# Mutational analysis of a minibinder against a sigma-70 ECF-like protein

The target is a bacterial RNA polymerase sigma-70 ECF-like HTH domain-containing protein.

Target sequence: MSDVTELLLRWNSGDELARASLIEHIYSELNTIAARHLANERHEVELQPNSLVHEAYLKLIDMNRINWQGRAHFLAIAAKVMRDILVDKARQRNAAKRDGGQRITLTGIPVAMDNPPTDALMIHNALEQLAEIDPDRAQLVELRFFGGLTIEETAVVMKSSPATVKRNWDIARGWLYRALKQRDST

Starting binder sequence: SAEEEFAREVRRLRKTLPPDATLAEFMAAAHRLMPRLEARGYRISFETKRAFMEEAYRVFKEPRQ

Predicted starting complex, target first:
């Protein structure tokens, strides 16, 4: 049992010291996940990996309704939280641009200025599309690509076998590559 | 204010921790300052906690003198 898994199980049981100590044991891994998310942005993002880690960690330690199953489960949730943060920031940037350029027509209907989706929004939309067709593969992309979980760790989280995860990862990775490559053709 | 007290304490922390303390060790110690401020009666919003973590990171990256 890893030190992180032990801290998480103690946190489930109400140990606030374990909760407060978690960042010391997971910071490097969170930074790796954040770097993966930011590496997928085609445009310069004014957010360093450590800033994404800090915001994600603060959100994670406020999740008092989660029964943590272990390190892999925590990192899976962390990867999702980081993606959500990037999506929210992209939406805020787009809303700020619309407010600065939005005009009301003579009929009172707002004229929105469409901006191309940021990389975080494009990845989010691609994963949502995959989830509609194959929710297990969408989860697998989240865990493997963004979370950096091993095949074995992914199998535990998904309650599947390592062989199934390995096979499905090859398929899911191909799908993600095509979805992200399609953004470049526009 | 909580912001002034945190700034003072995180810089003191930088001087008192061992020179070979890792970033993770420093950030954990800095994070533990927040509950101590709350125990003194400060209310610290999420945005303020985020700013505190950013400040702690900047302090760690500064040269040690």
């Amino acid at each position: 049992m890893s030190d992180v898994t032990e801290l998480l199980l103690r946190w489930n049981s109400g140990d606030e010291l374990a909760r407060a100590s978690l960042i010391e044991h997971i910071y490097s891994e969170l930074n790796t996940i954040a770097a993966r998310h930011l590496a997928n942005e085609r445009h310069e993002v004014e957010l360093q990996p450590n800033s994404l880690v800090h915001e994600a960690y603060l959100k994670l330690i406020d999740m008092n309704r989660i029964n943590w199953q272990g390190r892999a489960h925590f990192l899976a949730i962390a990867a999702k939280v980081m993606r959500d943060i990037l999506v929210d920031k992209a939406r805020q940037r787009n809303a700020a641009k619309r407010d600065g350029g939005q005009r009301i027509t003579l009929t009172g209907i707002p004229v929105a200025m469409d901006n191309p989706p940021t990389d975080a929004l494009m990845i989010h939309n691609a994963l949502e599309q995959l989830a509609e067709i194959d929710p297990d593969r969408a989860q697998l992309v989240e865990l493997r690509f963004f979370g950096g979980l091993t095949i074995e760790e992914t199998a535990v989280v998904m309650k599947s076998s390592p062989a199934t995860v390995k096979r499905n990862w090859d398929i899911a990775r191909g799908w993600l590559y095509r979805a992200l490559k399609q953004r470049d053709s526009t | 204010s909580a912001e002034e007290e945190f700034a003072r304490e995180v810089r003191r922390l930088r001087k008192t921790l061992p020179p070979d303390a890792t970033l993770a060790e420093f950030m954990a110690a800095a994070h533990r300052l927040m509950p101590r401020l709350e125990a003194r009666g400060y209310r610290i919003s999420f945005e303020t906690k985020r700013a505190f973590m950013e400040e702690a990171y900047r302090v760690f990256k500064e040269p040690r003198q």

No experiment stands behind the structures or binding outcomes described here; all are computed predictions.

Candidate 1. Judged against the parent sequence, initially the starting binder, the combination M27W, F46Y, M53S and E54P confers greatly diminished predicted binding. No reliable complex emerges. In the parent, binder Met27, Met53 and Glu54 all meet target His54, while binder Phe46 lies against target Glu55, Leu58 and Lys59. Proline cannot reproduce the hydrogen bonds from Glu54 to target Ser51 and His54 and may distort the binder's third helix, although any of the four mutations could contribute.

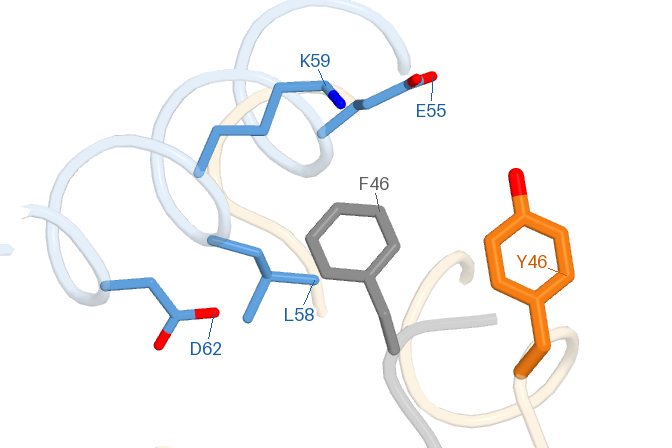
F46Y overlaid on the parent pose near target Glu55, Leu58, Lys59 and Asp62, with the old side chain gray, the new one orange and target residues blue. Only one of the repeated predictions is pictured each time, with dashes for its possible hydrogen bonds; the discussion ignores those that don't recur across predictions.

Candidate 2. According to the prediction, M53L with Y57L makes the binder far worse at holding the target. Its placement becomes uncertain. Binder Met53 and Tyr57 originally both rest against target His54, and the tyrosine also reaches target Asn50. Leucine keeps position 53 nonpolar but removes the ring and hydroxyl at 57; this pair alone cannot show which change matters.

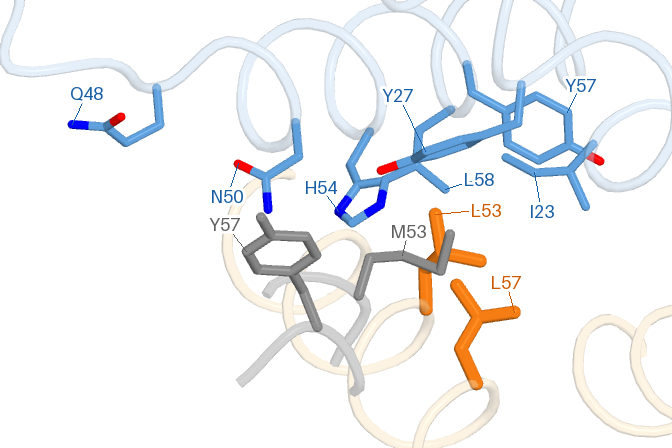
M53L and Y57L among target Tyr27, Asn50, His54, Tyr57 and Leu58.

Candidate 3. With K49I and E54Y, the binder is expected to hold the target much less firmly. The model settles on no dependable arrangement. Binder Lys49 had lain against target Leu58, which the shorter, branched isoleucine may not reach. Tyrosine puts a bulky ring where binder Glu54 had hydrogen-bonded to target Ser51 and His54, possibly crowding that polar site.

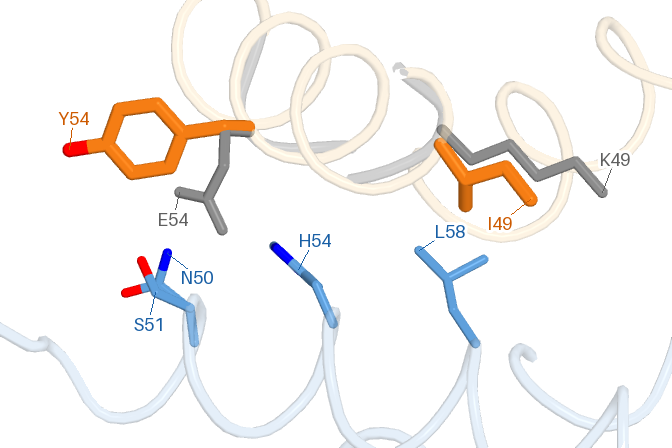
E54Y and K49I overlaid on the parent pose beside target Asn50, Ser51, His54 and Leu58.

Candidate 4. The sequence containing M53L and E54D is predicted to bind the target more tightly. Binder Leu53 keeps the contact with target His54 and adds target Leu58, while the shorter Asp54 preserves the hydrogen bonds to target Ser51 and His54. Elsewhere, binder His31 gains a hydrogen bond to target Tyr57, binder Ala24 leaves target Tyr27, and binder Arg50 no longer sits near the like charge of target Lys89. Fuller nonpolar packing may help, though neither mutation is tested alone. Since Leu53 is accommodated here, Y57L becomes the likelier liability in candidate 2. This candidate becomes the parent sequence.

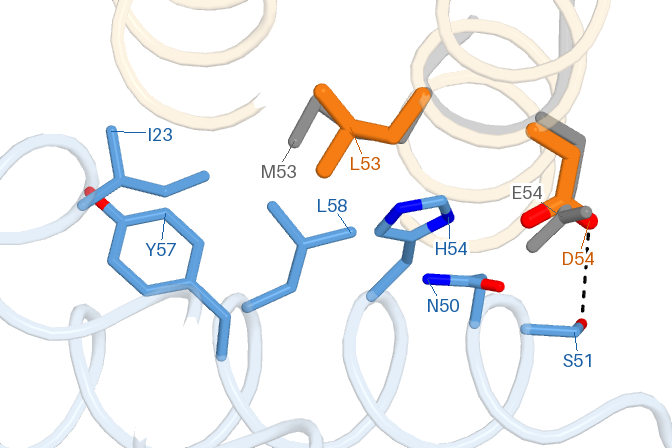
E54D and M53L with target Asn50, Ser51, His54, Tyr57 and Leu58.

Candidate 5. Modelled binding by the M27F, F46W, R50F and L53E variant falls far behind that of the parent sequence. No trustworthy structure of the complex results. Phenylalanine removes the salt bridge from binder Arg50 to target Glu55, and glutamate places a charge where binder Leu53 had met target His54 and Leu58. Both changes plausibly cost binding, as might the added bulk at binder positions 27 and 46.

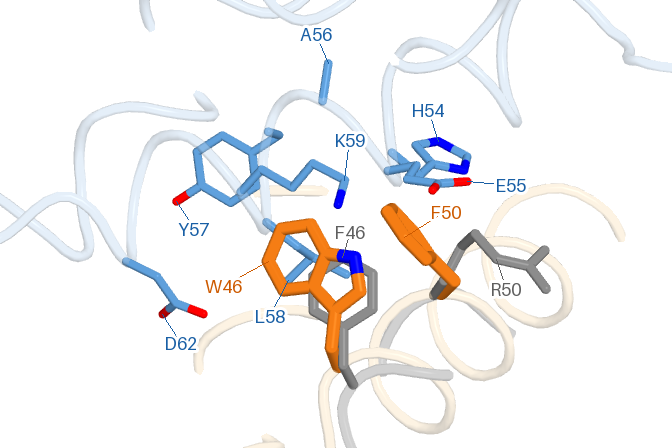
F46W and R50F overlaid on the parent pose near target His54, Glu55, Leu58 and Lys59.

Candidate 6. Combining L23K, M27A, R50T and D54Y yields a binder predicted to grip the target much less firmly than the parent sequence. Its position on the target is unresolved. Binder Leu23 and Met27 had provided nonpolar cover for target Tyr27; one is now charged and the other truncated. The mutations also remove the arginine paired with target Glu55 and the aspartate bonded to target Ser51 and His54, so the loss could have several sources.

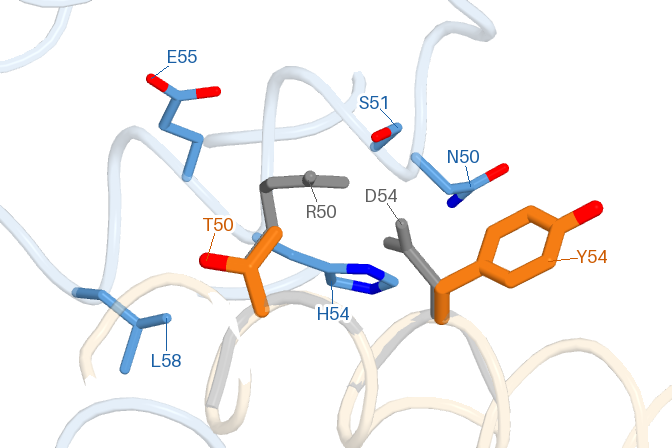
D54Y and R50T overlaid on the parent pose beside target Ser51, His54, Glu55 and Leu58.

Candidate 7. Judged against the parent sequence, the set E3Q, A24G, H31I and P35E confers improved predicted binding. Binder Ile31 gives up the histidine's hydrogen bond to target Tyr57 but nestles against target Ala20, Ile23 and Tyr57, a patch suited to a nonpolar side chain. Binder Glu35 forms a salt bridge with target Arg19, where proline had no lasting contact, and binder Arg32 now meets target Ala20 and hydrogen-bonds to target Ser21.

Binder Gly24 only grazes target Ile23, Glu24 and Tyr27, and Gln3 stays out of the interface. Binder Tyr57 loses a hydrogen bond to target Asn50 and its contact with target His54. The wider footprint of the binder's second helix probably outweighs these losses, though no single mutation can be credited. All four are carried into the new parent sequence.

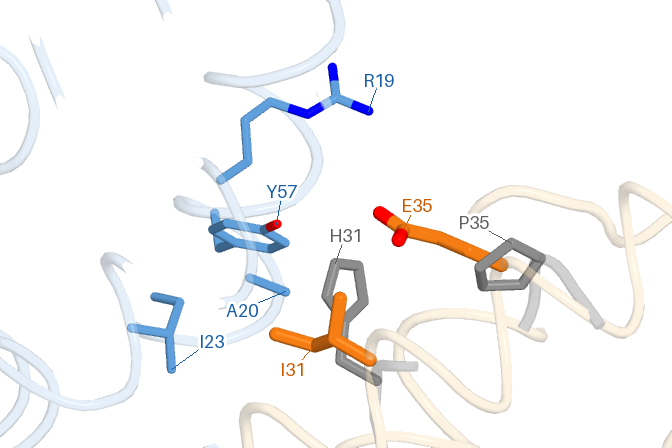
H31I and P35E with target Arg19, Ala20, Ile23 and Tyr57.

Candidate 8. According to the prediction, introducing L23V, G24I, F46D and L53H makes the binder far worse at holding the target. A well-defined complex is not obtained. Valine shortens the binder's contact with target Tyr27, and isoleucine may be too large for the space at Gly24. Aspartate and histidine replace binder Phe46 and Leu53, which both lay against target Leu58, probably leaving that leucine with poorly matched polar neighbors.

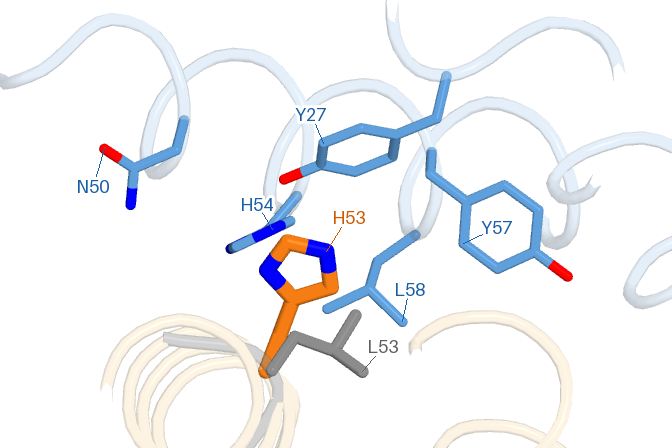
L53H overlaid on the parent pose among target Tyr27, Asn50, His54, Tyr57 and Leu58.

Candidate 9. With E25Q and R40E, the binder is expected to hold the target about as firmly as before. Binder Gln25 rests against target Glu24 as the glutamate did, and binder position 40 has no steady target contact with either charge. A backbone hydrogen bond between binder Asp54 and target His54 disappears. Removing an acid beside target Glu24 brings no evident benefit in this pairing, and the parent sequence is retained.

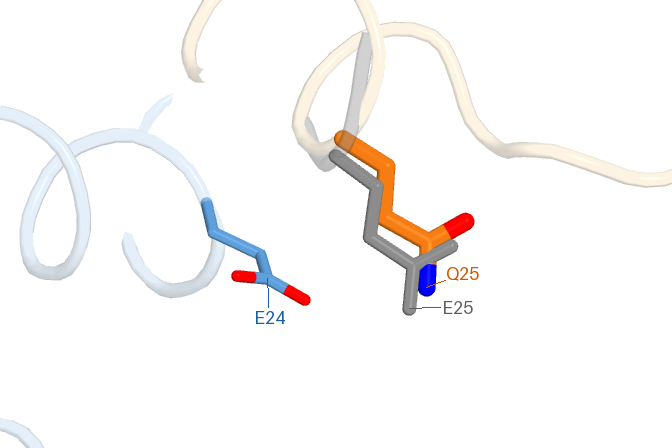
E25Q beside target Glu24.

Candidate 10. The sequence containing E25Q and T48E is predicted to bind the target with essentially unchanged tightness. Binder Gln25 again meets target Glu24, position 48 makes no lasting contact before or after, and binder Tyr57 regains its contact with target His54. Together with candidate 9, this suggests that the charge at binder position 25 matters little. Neither mutation is kept.

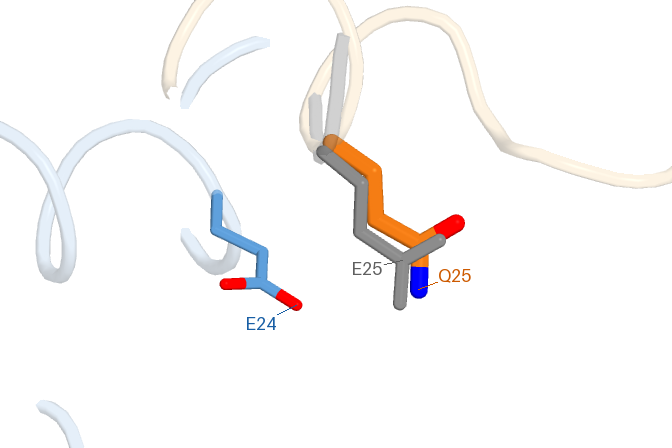
E25Q next to target Glu24.

Candidate 11. Modelled binding by the G24K, F46D, Y57D and V59I variant trails that of the parent sequence by a wide margin. The binder finds no convincing placement. Two of its aromatic contacts become small acids: Phe46, against target Glu55, Leu58 and Lys59, and Tyr57, against target Asn50. Asp46 may also be repelled by target Glu55, and lysine may crowd binder position 24. Binder Val59 had no persistent target contact to lose.

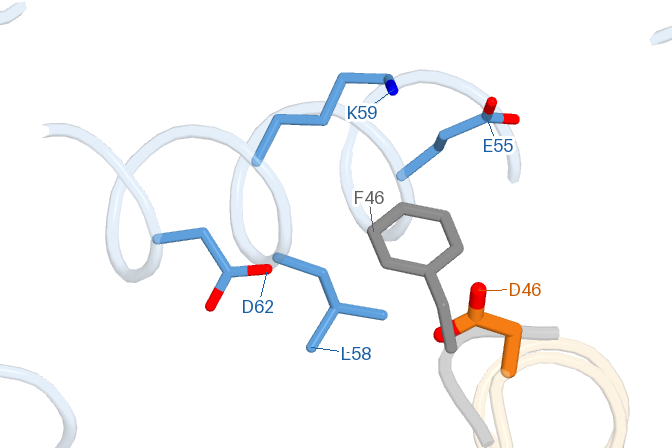
F46D overlaid on the parent pose near target Glu55, Leu58, Lys59 and Asp62.

Candidate 12. Combining F46Y, K49I, L53R and D54Y yields a binder expected to grip the target far less firmly than the parent sequence. The modelled arrangement is unreliable. Binder Phe46, Lys49 and Leu53 all adjoin target Leu58 in the parent, and arginine brings a long, charged side chain into the Leu53 site. Tyrosine again displaces the acid bonded to target Ser51 and His54, as in candidates 3 and 6, though always alongside other mutations.

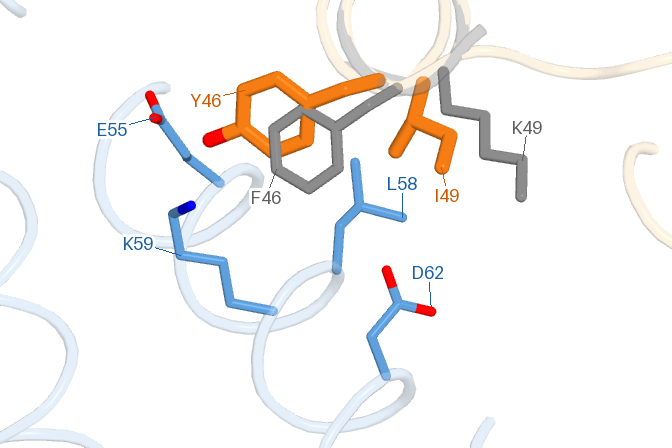
F46Y and K49I overlaid on the parent pose near target Glu55, Leu58, Lys59 and Asp62.

Candidate 13. Judged against the parent sequence, E35D with K49M confers sharply diminished predicted binding. No credible complex is found. The shorter aspartate may fail to reach target Arg19, the salt-bridge partner of binder Glu35, and methionine removes the charge of binder Lys49 beside target Leu58. The contacts do not readily explain so large a loss, since methionine should suit leucine and earlier parents form complexes without that salt bridge.

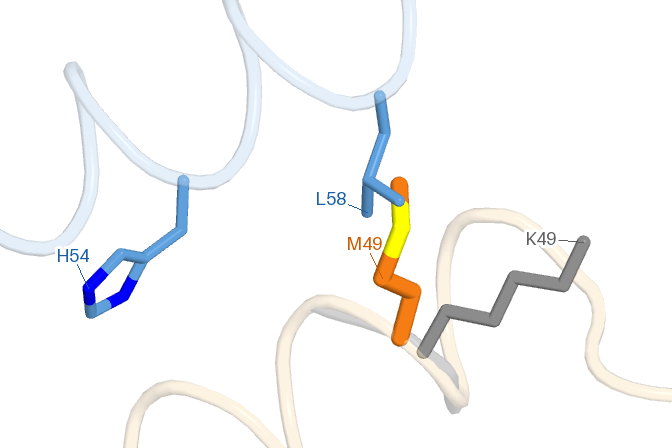
K49M overlaid on the parent pose beside target His54 and Leu58.

Candidate 14. According to the prediction, R32K with M34H makes the binder worse at holding the target. Binder Lys32 still lies against target Ala20 but lacks the arginine's hydrogen bond to target Ser21. Binder His34 loses the methionine's faint contact with target Leu58, while binder Tyr57 recovers contact with target His54. The missing hydrogen bond is a plausible cause, although M34H may share responsibility. The parent sequence stands.

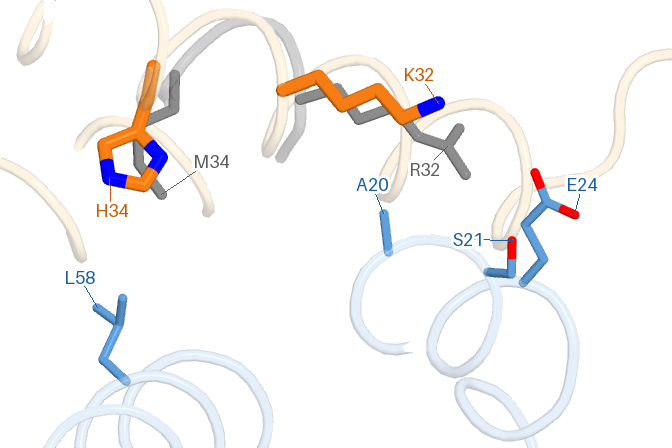
R32K and M34H with target Ala20, Ser21, Glu24 and Leu58.

Candidate 15. With A28R and Y57N, the binder is expected to hold the target much less firmly. Its orientation cannot be established. Binder Ala28 had sat directly against target Glu24, so arginine, despite its complementary charge, may lack room. Asparagine also removes the broad ring that binder Tyr57 presented to target Asn50.

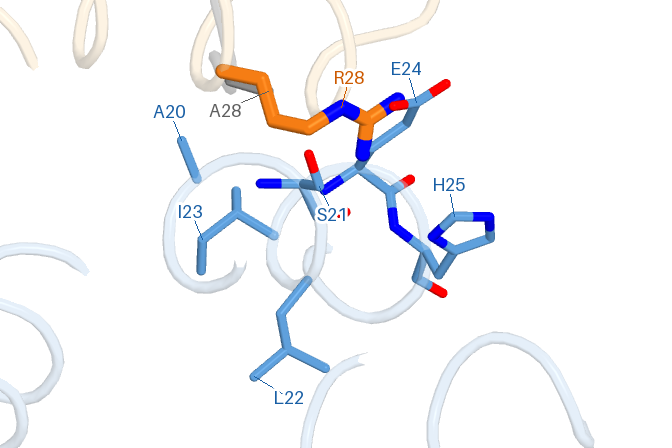
A28R overlaid on the parent pose near target Ala20, Ser21, Ile23 and Glu24.

Candidate 16. The sequence containing G24L and Y57R is predicted to bind the target far more loosely. No clear binding mode emerges. Binder Gly24 lies close to target Ile23, Glu24 and Tyr27, where leucine may hold the helices apart, as isoleucine and lysine might in candidates 8 and 11. Arginine replaces the binder's aromatic contact with target Asn50 with a flexible, charged chain, which could equally be responsible.

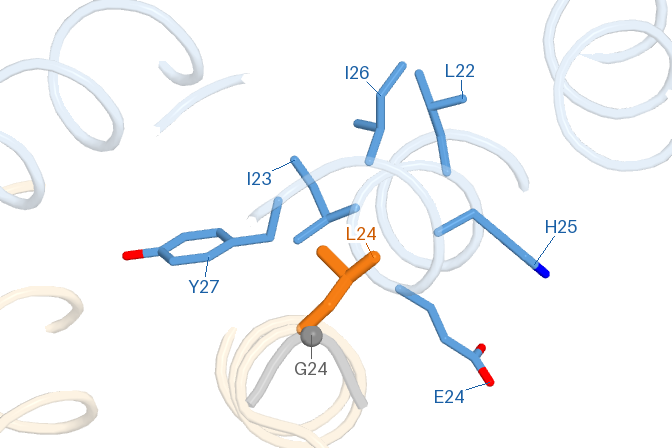
G24L overlaid on the parent pose near target Ile23, Glu24, His25 and Tyr27.

Candidate 17. Modelled binding by the A28S, F46W, L53I and Y57K variant falls well short of that of the parent sequence. The complex is again poorly defined. Tryptophan and isoleucine reshape the binder surface that fitted target Leu58, serine adds a hydroxyl against target Glu24, and lysine removes the ring beside target Asn50. Every substitution of binder Phe46 or Tyr57 accompanies a large predicted loss, though none is tested singly.

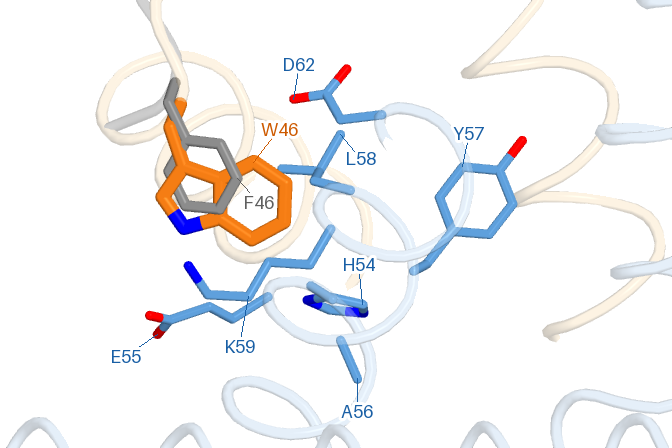
F46W overlaid on the parent pose near target Glu55, Leu58, Lys59 and Asp62.

The best design overall is candidate 7, which carries E3Q, A24G, H31I, P35E, M53L and E54D. It has a confidently modelled interface and is predicted to bind far better than the starting binder.

Final binder sequence: SAQEEFAREVRRLRKTLPPDATLGEFMAAAIRLMERLEARGYRISFETKRAFLDEAYRVFKEPRQ

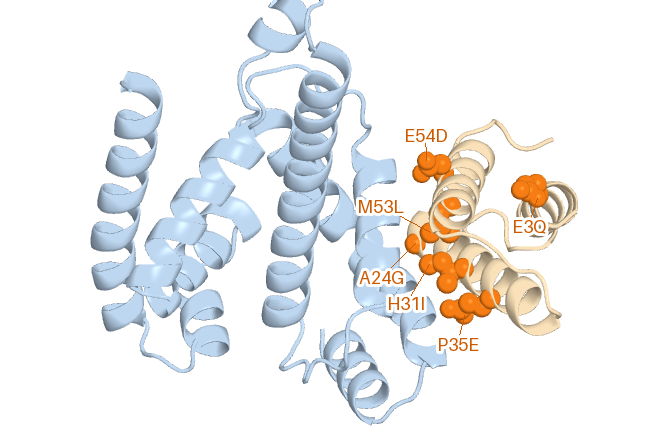
The final complex, with the target pale blue, the binder pale orange and side chains that differ from the start as orange spheres.

The predictions favor a binder that fits two helices closely against this helical target surface. On the second helix, they favor nonpolar Leu23 and Met27 against target Tyr27, and Ile31 against target Ala20, Ile23 and Tyr57. Arg32 supplies a hydrogen bond to target Ser21, and Glu35 a salt bridge to target Arg19. Binder positions 24 and 28, close to target Glu24, appear to need small residues, whereas position 25 accepts glutamate or glutamine.

On the third helix, the predictions favor Phe46, Lys49 and Leu53 around target Leu58, Arg50 against target Glu55, a short acid at 54 to hydrogen-bond with target Ser51 and His54, and Tyr57 against target Asn50. They disfavor bulk at binder positions 24, 28 and 54, polar or charged residues at 53, and replacement of Phe46, Lys49 or Tyr57, even by similar side chains. Because every candidate combines mutations, these preferences for individual positions remain inferences.